Side-chain substitutions in a nanobody against a phage gp6-like head-tail connector protein

The starting design is this nanobody: EVQLVESGGGLVQPGRSLTLSCAASGRTSITRGAGWYRQAPGKQRELVAAIIFGNIKYADSVKGRFTISRDNAKNSIYLQMNSLRPEDTALYYCARLRILSSEPRYWGQGTQVTVSS

Its target is a phage gp6-like head-tail connector protein: MTVTVDDLLDQLSEDDDRKPQLQIYFDTAKAYVKNAVSSDTVDAPFFSVENVSSIYDVAVLSYSMDLWINRSTTMPPTTAVDHMVGQLRGLYSSWKEAQDGQNLQTE

Predicted complex (target, then binder):
Amino acid sequence: MTVTVDDLLDQLSEDDDRKPQLQIYFDTAKAYVKNAVSSDTVDAPFFSVENVSSIYDVAVLSYSMDLWINRSTTMPPTTAVDHMVGQLRGLYSSWKEAQDGQNLQTE
Amino acid sequence: EVQLVESGGGLVQPGRSLTLSCAASGRTSITRGAGWYRQAPGKQRELVAAIIFGNIKYADSVKGRFTISRDNAKNSIYLQMNSLRPEDTALYYCARLRILSSEPRYWGQGTQVTVSS
Repeated sequence: MTVTVDDLLDQLSEDDDRKPQLQIYFDTAKAYVKNAVSSDTVDAPFFSVENVSSIYDVAVLSYSMDLWINRSTTMPPTTAVDHMVGQLRGLYSSWKEAQDGQNLQTE
Repeated sequence: EVQLVESGGGLVQPGRSLTLSCAASGRTSITRGAGWYRQAPGKQRELVAAIIFGNIKYADSVKGRFTISRDNAKNSIYLQMNSLRPEDTALYYCARLRILSSEPRYWGQGTQVTVSS
């Protein structure tokens, strides 16, 4: 994960004073997108894979912005965010398959 | 406070090369979304090159001659300018771009590039 709440501040042109409030929405979006793909902590490296991390970061940033604009921590994601989550799930399946094959080789 | 500082400009002969650097300080990460712009005298500021995550775009007039790159550890971006022409003469700015809209959020002060015999 490479984006932070500072990227959300820049996206929204918000003040540093808003950072604690924006952090709540950013963390909510981050948890949602990550858990929609995998909640297993062993899978954390997936989100740092080059072609994955940019999709993940855009999804988190976009959803964070939507949550903030609507002042809601429970609003469901937009169609655009859902499509990005779908892309991440597809990439995760391929990555997990490769990881499982690799682990079987080393055992 | 976010600051962007360009360097590497100068006077060069046509056909030569220059490398521009832009370092960001403060809370922003320039390497997730940034670009180089230029403004010639009497003209509007124009995009030269942008990098947002893994996507790179160039103005048609510089394609094949200029290369944008980044160094995450130094929070910096670079513009390698090869085969320079007199029409590349301009004040070159780096900008931090909003990731979702590609719009400039912060600007540097600029570094002058002059290509002349």

Residues are numbered sequentially along each chain, without an antibody scheme. All structures and binding effects here are computed, not measured.

The nanobody sits against an acidic, largely helical surface. From CDR1, Arg27 forms salt bridges with target Asp10 and Asp16, and Arg32 with target Asp7. In CDR2, Phe53 rests against target Val3, Ser54 and Asp57. In CDR3, Arg96 pairs with target Asp7 and Asp10, while Arg98 hydrogen-bonds to target Ser13. Binder Ile99 and Leu100 lie against target Leu61 and hydrogen-bond through their backbones to target Gln11.

1. Relative to the starting design, Ser101Asp is predicted to bind better. This CDR3 residue only grazes target Gln11 before and after, so its own contacts do not explain the gain. Nearby, binder Arg105 gains a hydrogen bond to the target's Glu14 backbone, while binder Arg98 loses one to the Asp10 backbone. The mutant becomes the current lead.

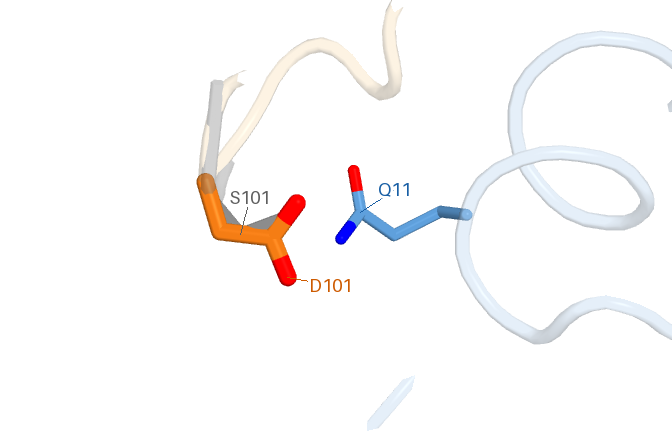
Ser101Asp beside target Gln11, with the old side chain gray, the new one orange and the target's residues blue. Only one of the repeated predictions is pictured each time, with dashes for its possible hydrogen bonds; the description keeps to bonds found in a majority of the models.

2. The Leu100Val mutant looks like a large step backward in predicted binding. In the current lead, this CDR3 leucine nestles against target Gln11, Leu61 and Ser62. Valine is shorter and branches nearer the backbone, so it may not reach that surface, although the mutant has no reliable pose to check.

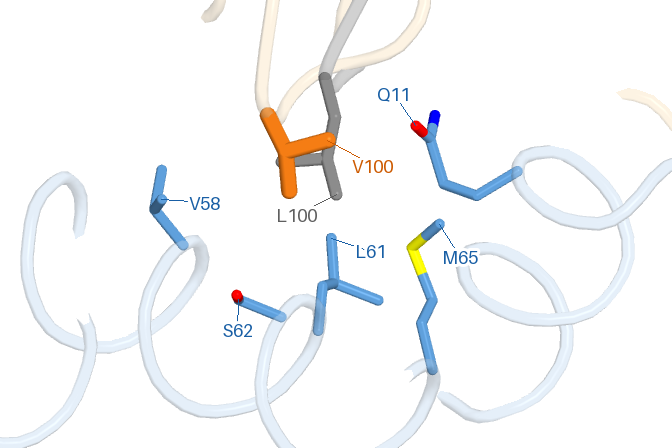
Leu100Val with target Gln11, Val58, Leu61, Ser62 and Met65.

3. With Arg96Asn applied, binding is expected to be greatly reduced. The CDR3 arginine forms salt bridges with target Asp7 and Asp10, about a helical turn apart, whereas asparagine only brushes Asp10. A new hydrogen bond from binder Tyr106 to that aspartate apparently cannot replace the lost charge and reach.

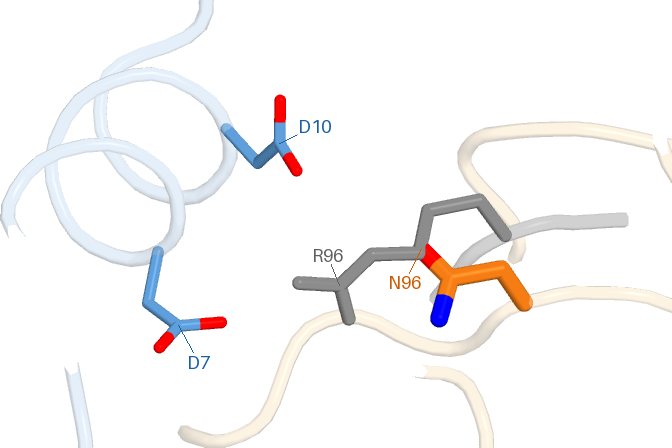
Arg96Asn with target Asp7 and Asp10.

4. For predicted binding, Arg96Ser is harmful. Serine gives up the same salt bridges and makes no lasting contact, again suggesting that these aspartates favor a long, positive partner. The contacts do not explain why serine costs less than asparagine. Arg96 stays.

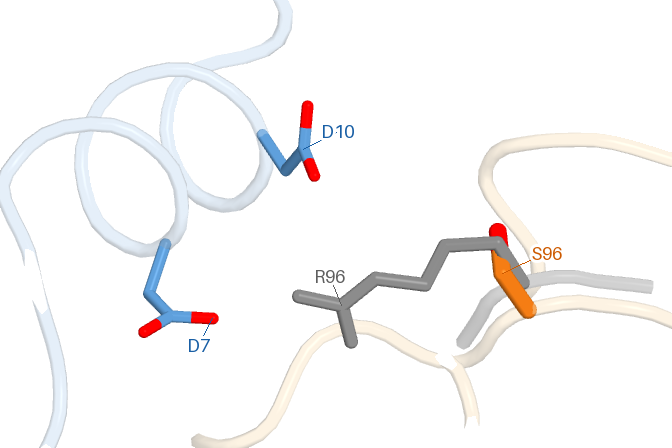
Arg96Ser with target Asp7 and Asp10.

5. Relative to the current lead, Arg32Glu is predicted to bind far worse. The CDR1 arginine lies against target Val3 and pairs with Asp7; glutamate merely skims target Thr2. Binder Arg27 also loses its hold on target Asp6 and Leu9. Repulsion between the new carboxylate and the acidic helix is a likely cause.

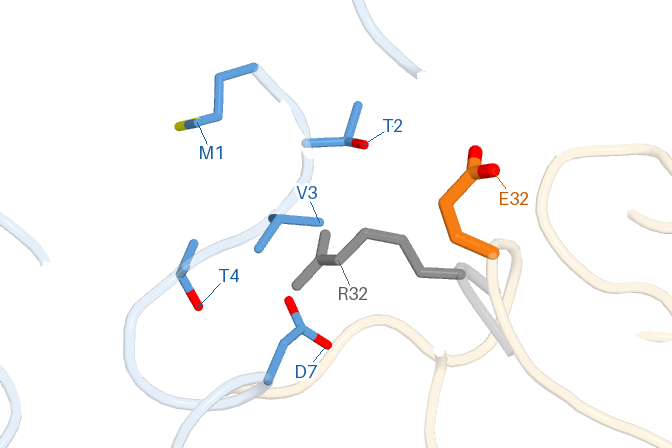
Arg32Glu with target Met1, Thr2, Val3, Thr4 and Asp7.

6. The Phe53Glu mutant looks like a major setback in the prediction. The CDR2 phenyl ring covers target Val3, Ser54, Asp57 and Val58, while the glutamate mutant cannot be placed with confidence. A negative charge probably suits neither the valines nor the neighboring aspartate.

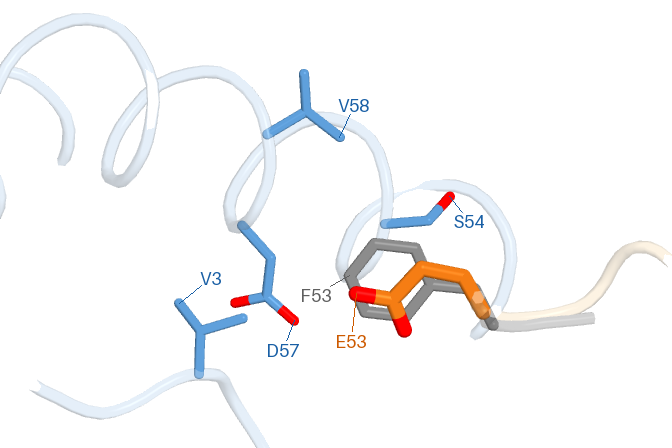
Phe53Glu laid onto the earlier design's pose, with target Val3, Ser54, Asp57 and Val58.

7. With Leu100Tyr and Asp101Ser applied, binding is expected to fall sharply. In the current lead, Leu100 fits against target Gln11, Leu61 and Ser62, and Asp101 grazes Gln11; the mutant's pose is uncertain. Tyrosine may be too bulky here, but the second substitution also undoes an earlier gain, so the blame cannot be divided.

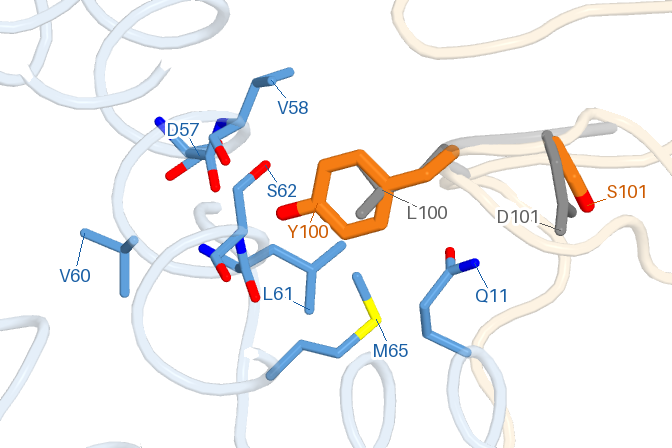
Leu100Tyr and Asp101Ser laid onto the earlier design's pose, with target residues including Gln11, Leu61, Ser62 and Met65.

8. For predicted binding, Phe53Leu is highly beneficial. Leucine keeps the ring's contacts with target Ser54 and Asp57 but gives up Val3 and Val58. The backbone of binder Gly54 gains a hydrogen bond to target Ser54, so the smaller hydrophobic side chain may let CDR2 settle better against the helix. This mutant becomes the current lead.

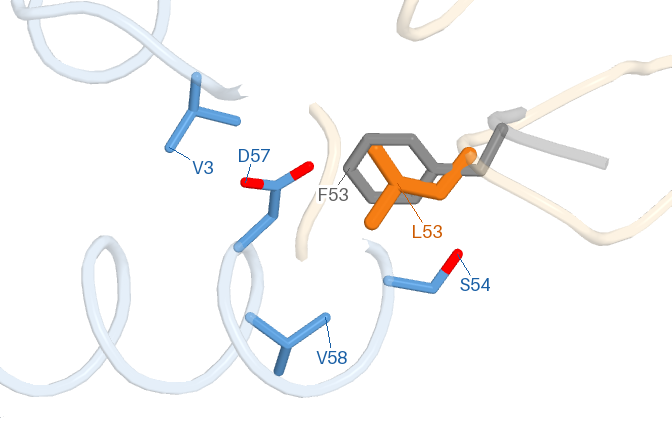
Phe53Leu with target Val3, Ser54, Asp57 and Val58.

9. Relative to the current lead, Leu100Phe is predicted to bind much worse. The ring keeps leucine's contacts with target Gln11, Val58 and Leu61 and adds Ser62 and Met65. However, binder Arg27, Arg32 and Leu53 lose their packing against target Leu9, Met1 and Ser54, respectively. Accommodating the ring may disturb the fit elsewhere.

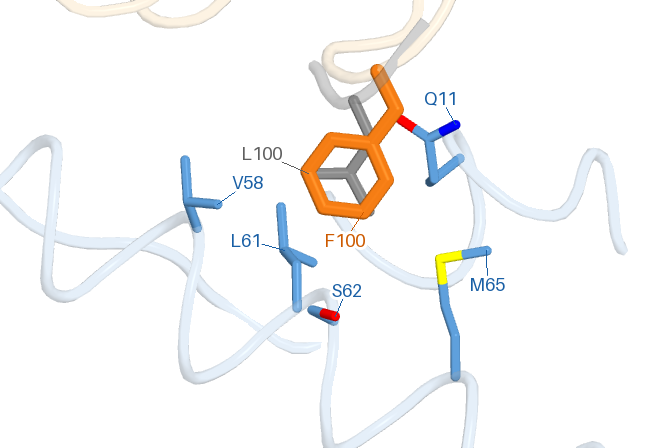
Leu100Phe with target Gln11, Val58, Leu61, Ser62 and Met65.

10. The mutant combining Arg98Ser and Ile99Met looks like a large loss in computed binding, and it yields no dependable pose. In the current lead's CDR3, Arg98 engages target Asp10, Gln11 and Ser13, and Ile99 sits against target Asp7 and Leu61. Serine probably lacks the reach, and flexible methionine may fit less snugly, but their effects are not separated.

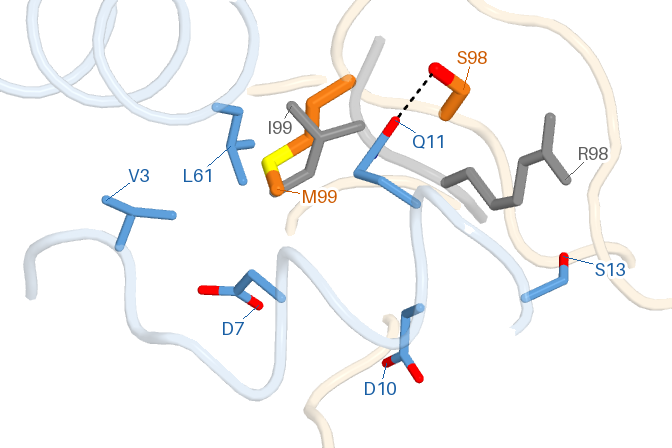
Arg98Ser and Ile99Met with target Val3, Asp7, Asp10, Gln11, Ser13 and Leu61.

11. With Ala34Gly in CDR1 and Glu103Thr in CDR3, binding is predicted to be enhanced. Neither position holds a steady target contact before or after. Elsewhere, binder Arg27 gains a hydrogen bond to the target's Glu14 backbone, Leu100 reaches target Ser62, and Arg98 shifts a hydrogen bond from the backbone of target Gln11 to that of Asp10. Loop adjustment or reduced negative charge could be responsible, and neither substitution can be credited alone. Both pass into the current lead.

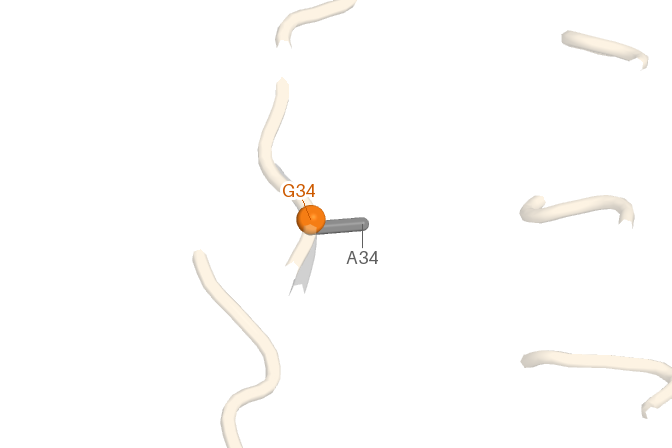
Ala34Gly, with no target residue near enough to draw.

12. For predicted binding, Leu100Phe is very harmful in this new background. Leucine already touches target Gln11, Val58, Leu61, Ser62 and Met65, and phenylalanine touches the same set. Binder Arg98 loses packing against target Asp10, while Arg32 picks up target Thr2. These shifts hardly explain so large a penalty; side-chain shape may matter more.

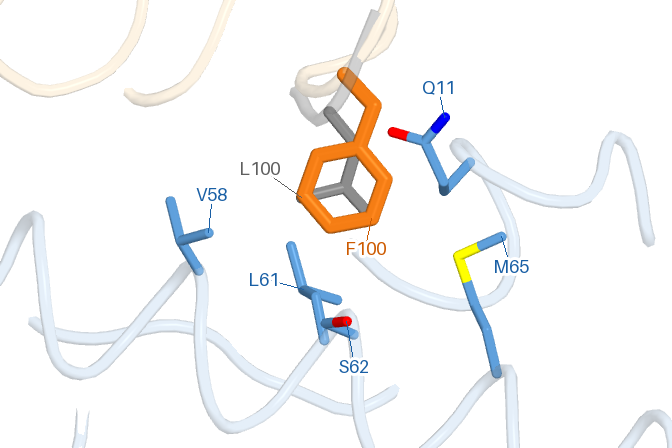
Leu100Phe beside target Gln11, Val58, Leu61, Ser62 and Met65.

13. Relative to the current lead, Thr31Met is expected to bind worse. Threonine just brushes target Met1, and methionine finds no stable partner. Its CDR1 neighbors change contacts: Arg27 gains a salt bridge with target Asp6 but loses hydrogen bonds to the target backbone, and Thr28 loses its bond to target Asp10. The cost is plausibly indirect, through loop shape.

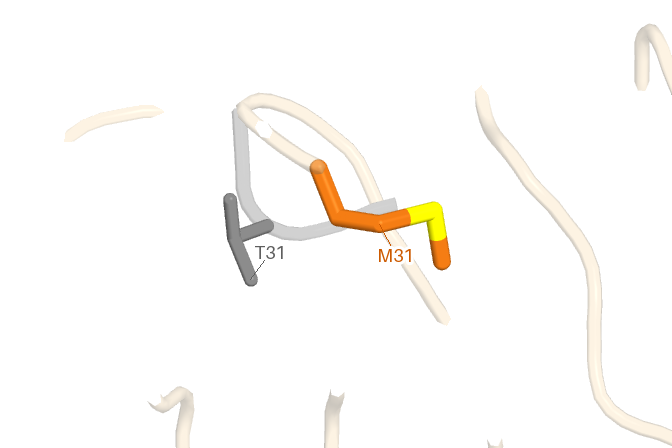
Thr31Met, with no target residue near enough to draw.

14. The mutant carrying Arg27Asn and Asp101Tyr looks like a big step backward in modelled binding. Arg27 forms salt bridges with target Asp10, Asp15 and Asp16 and rests on Asp6 and Leu9; asparagine offers only a hydrogen bond to Asp16. Binder Tyr101 grazes target Gln11, as aspartate does, and also Met65. Losing the arginine's network is a plausible cause, though the tyrosine may contribute.

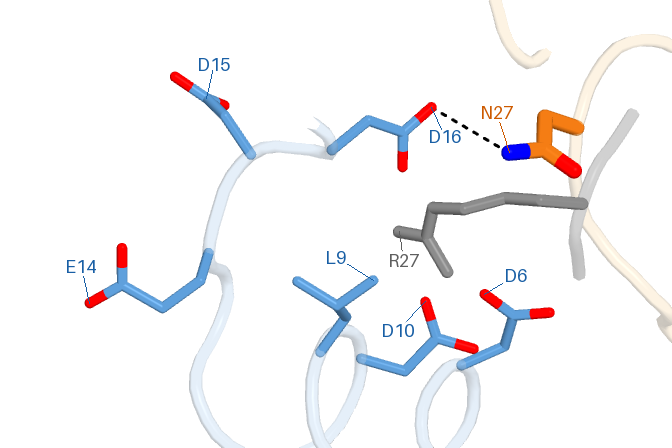
Arg27Asn with target Asp6, Leu9, Asp10, Glu14, Asp15 and Asp16.

15. With Arg98Gln applied, predicted binding is reduced. Glutamine preserves the hydrogen bond to the target's Asp10 backbone and the packing against Gln11, but no longer bonds to Ser13 or rests against Asp10. Arginine's extra length and charge probably suit this junction of helix and loop better.

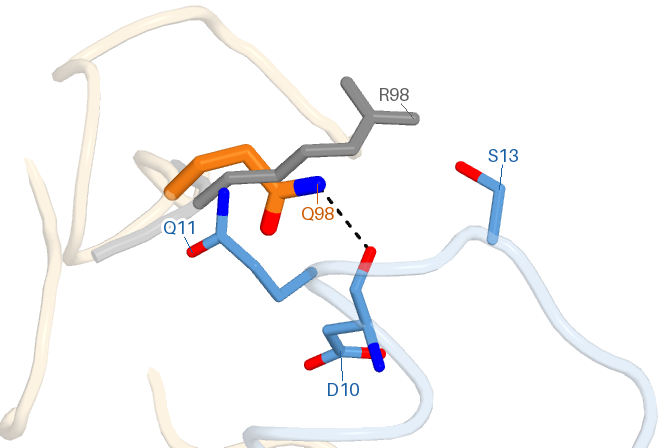
Arg98Gln with target Asp10, Gln11 and Ser13.

16. For predicted binding, Arg32Asn is essentially inconsequential. Arginine touches target Met1 and Val3 and forms a salt bridge with Asp7; asparagine instead hydrogen-bonds to Asp7 and the Thr2 backbone. Together with Arg32Glu, this suggests that a neutral hydrogen-bond donor suffices where an acid does not. The current lead keeps Arg32.

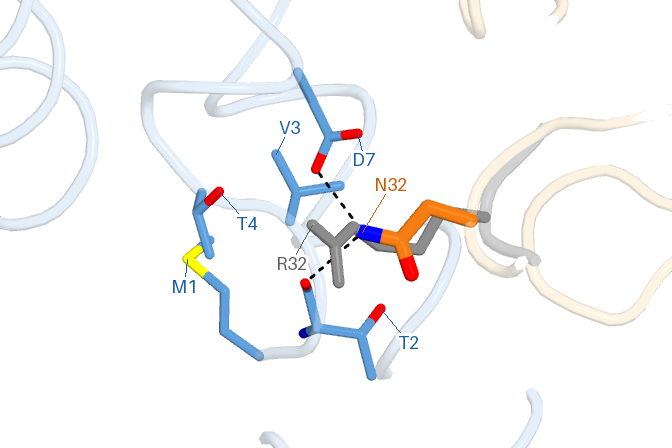
Arg32Asn with target Met1, Thr2, Val3, Thr4 and Asp7.

The best design overall is mutant 11, which carries Ala34Gly, Phe53Leu, Ser101Asp and Glu103Thr. Its interface is modelled with confidence, and it is predicted to bind far better than the start.

Its sequence is: EVQLVESGGGLVQPGRSLTLSCAASGRTSITRGGGWYRQAPGKQRELVAAIILGNIKYADSVKGRFTISRDNAKNSIYLQMNSLRPEDTALYYCARLRILDSTPRYWGQGTQVTVSS

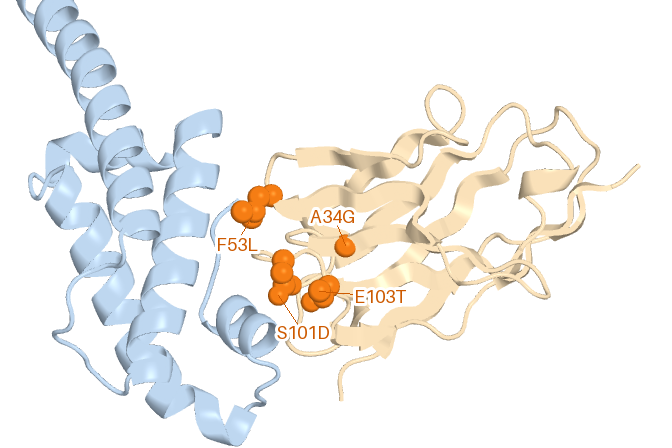
The whole final complex, with the target pale blue, the binder pale orange and side chains that differ from the start as orange spheres.

Against this target, the predictions favor long, positive side chains facing the acidic stretch from target Asp7 to Asp16. The case is clearest for binder Arg96, followed by Arg98; Arg27 has extensive contacts but is replaced only in a double mutant. Binder position 32 accepts either arginine or asparagine as a partner for target Asp7.

Along the helical surface from target Ser54 to Met65, the predictions favor leucine at binder positions 53 and 100, with the backbones of Ile99 and Leu100 bonded to target Gln11. At the binder's margins they prefer Thr31, Asp101, and Gly34 together with Thr103. They argue against glutamate at 32 or 53, shorter neutral residues at 96 or 98, and either valine or an aromatic ring at 100, even when the ring touches more of the target.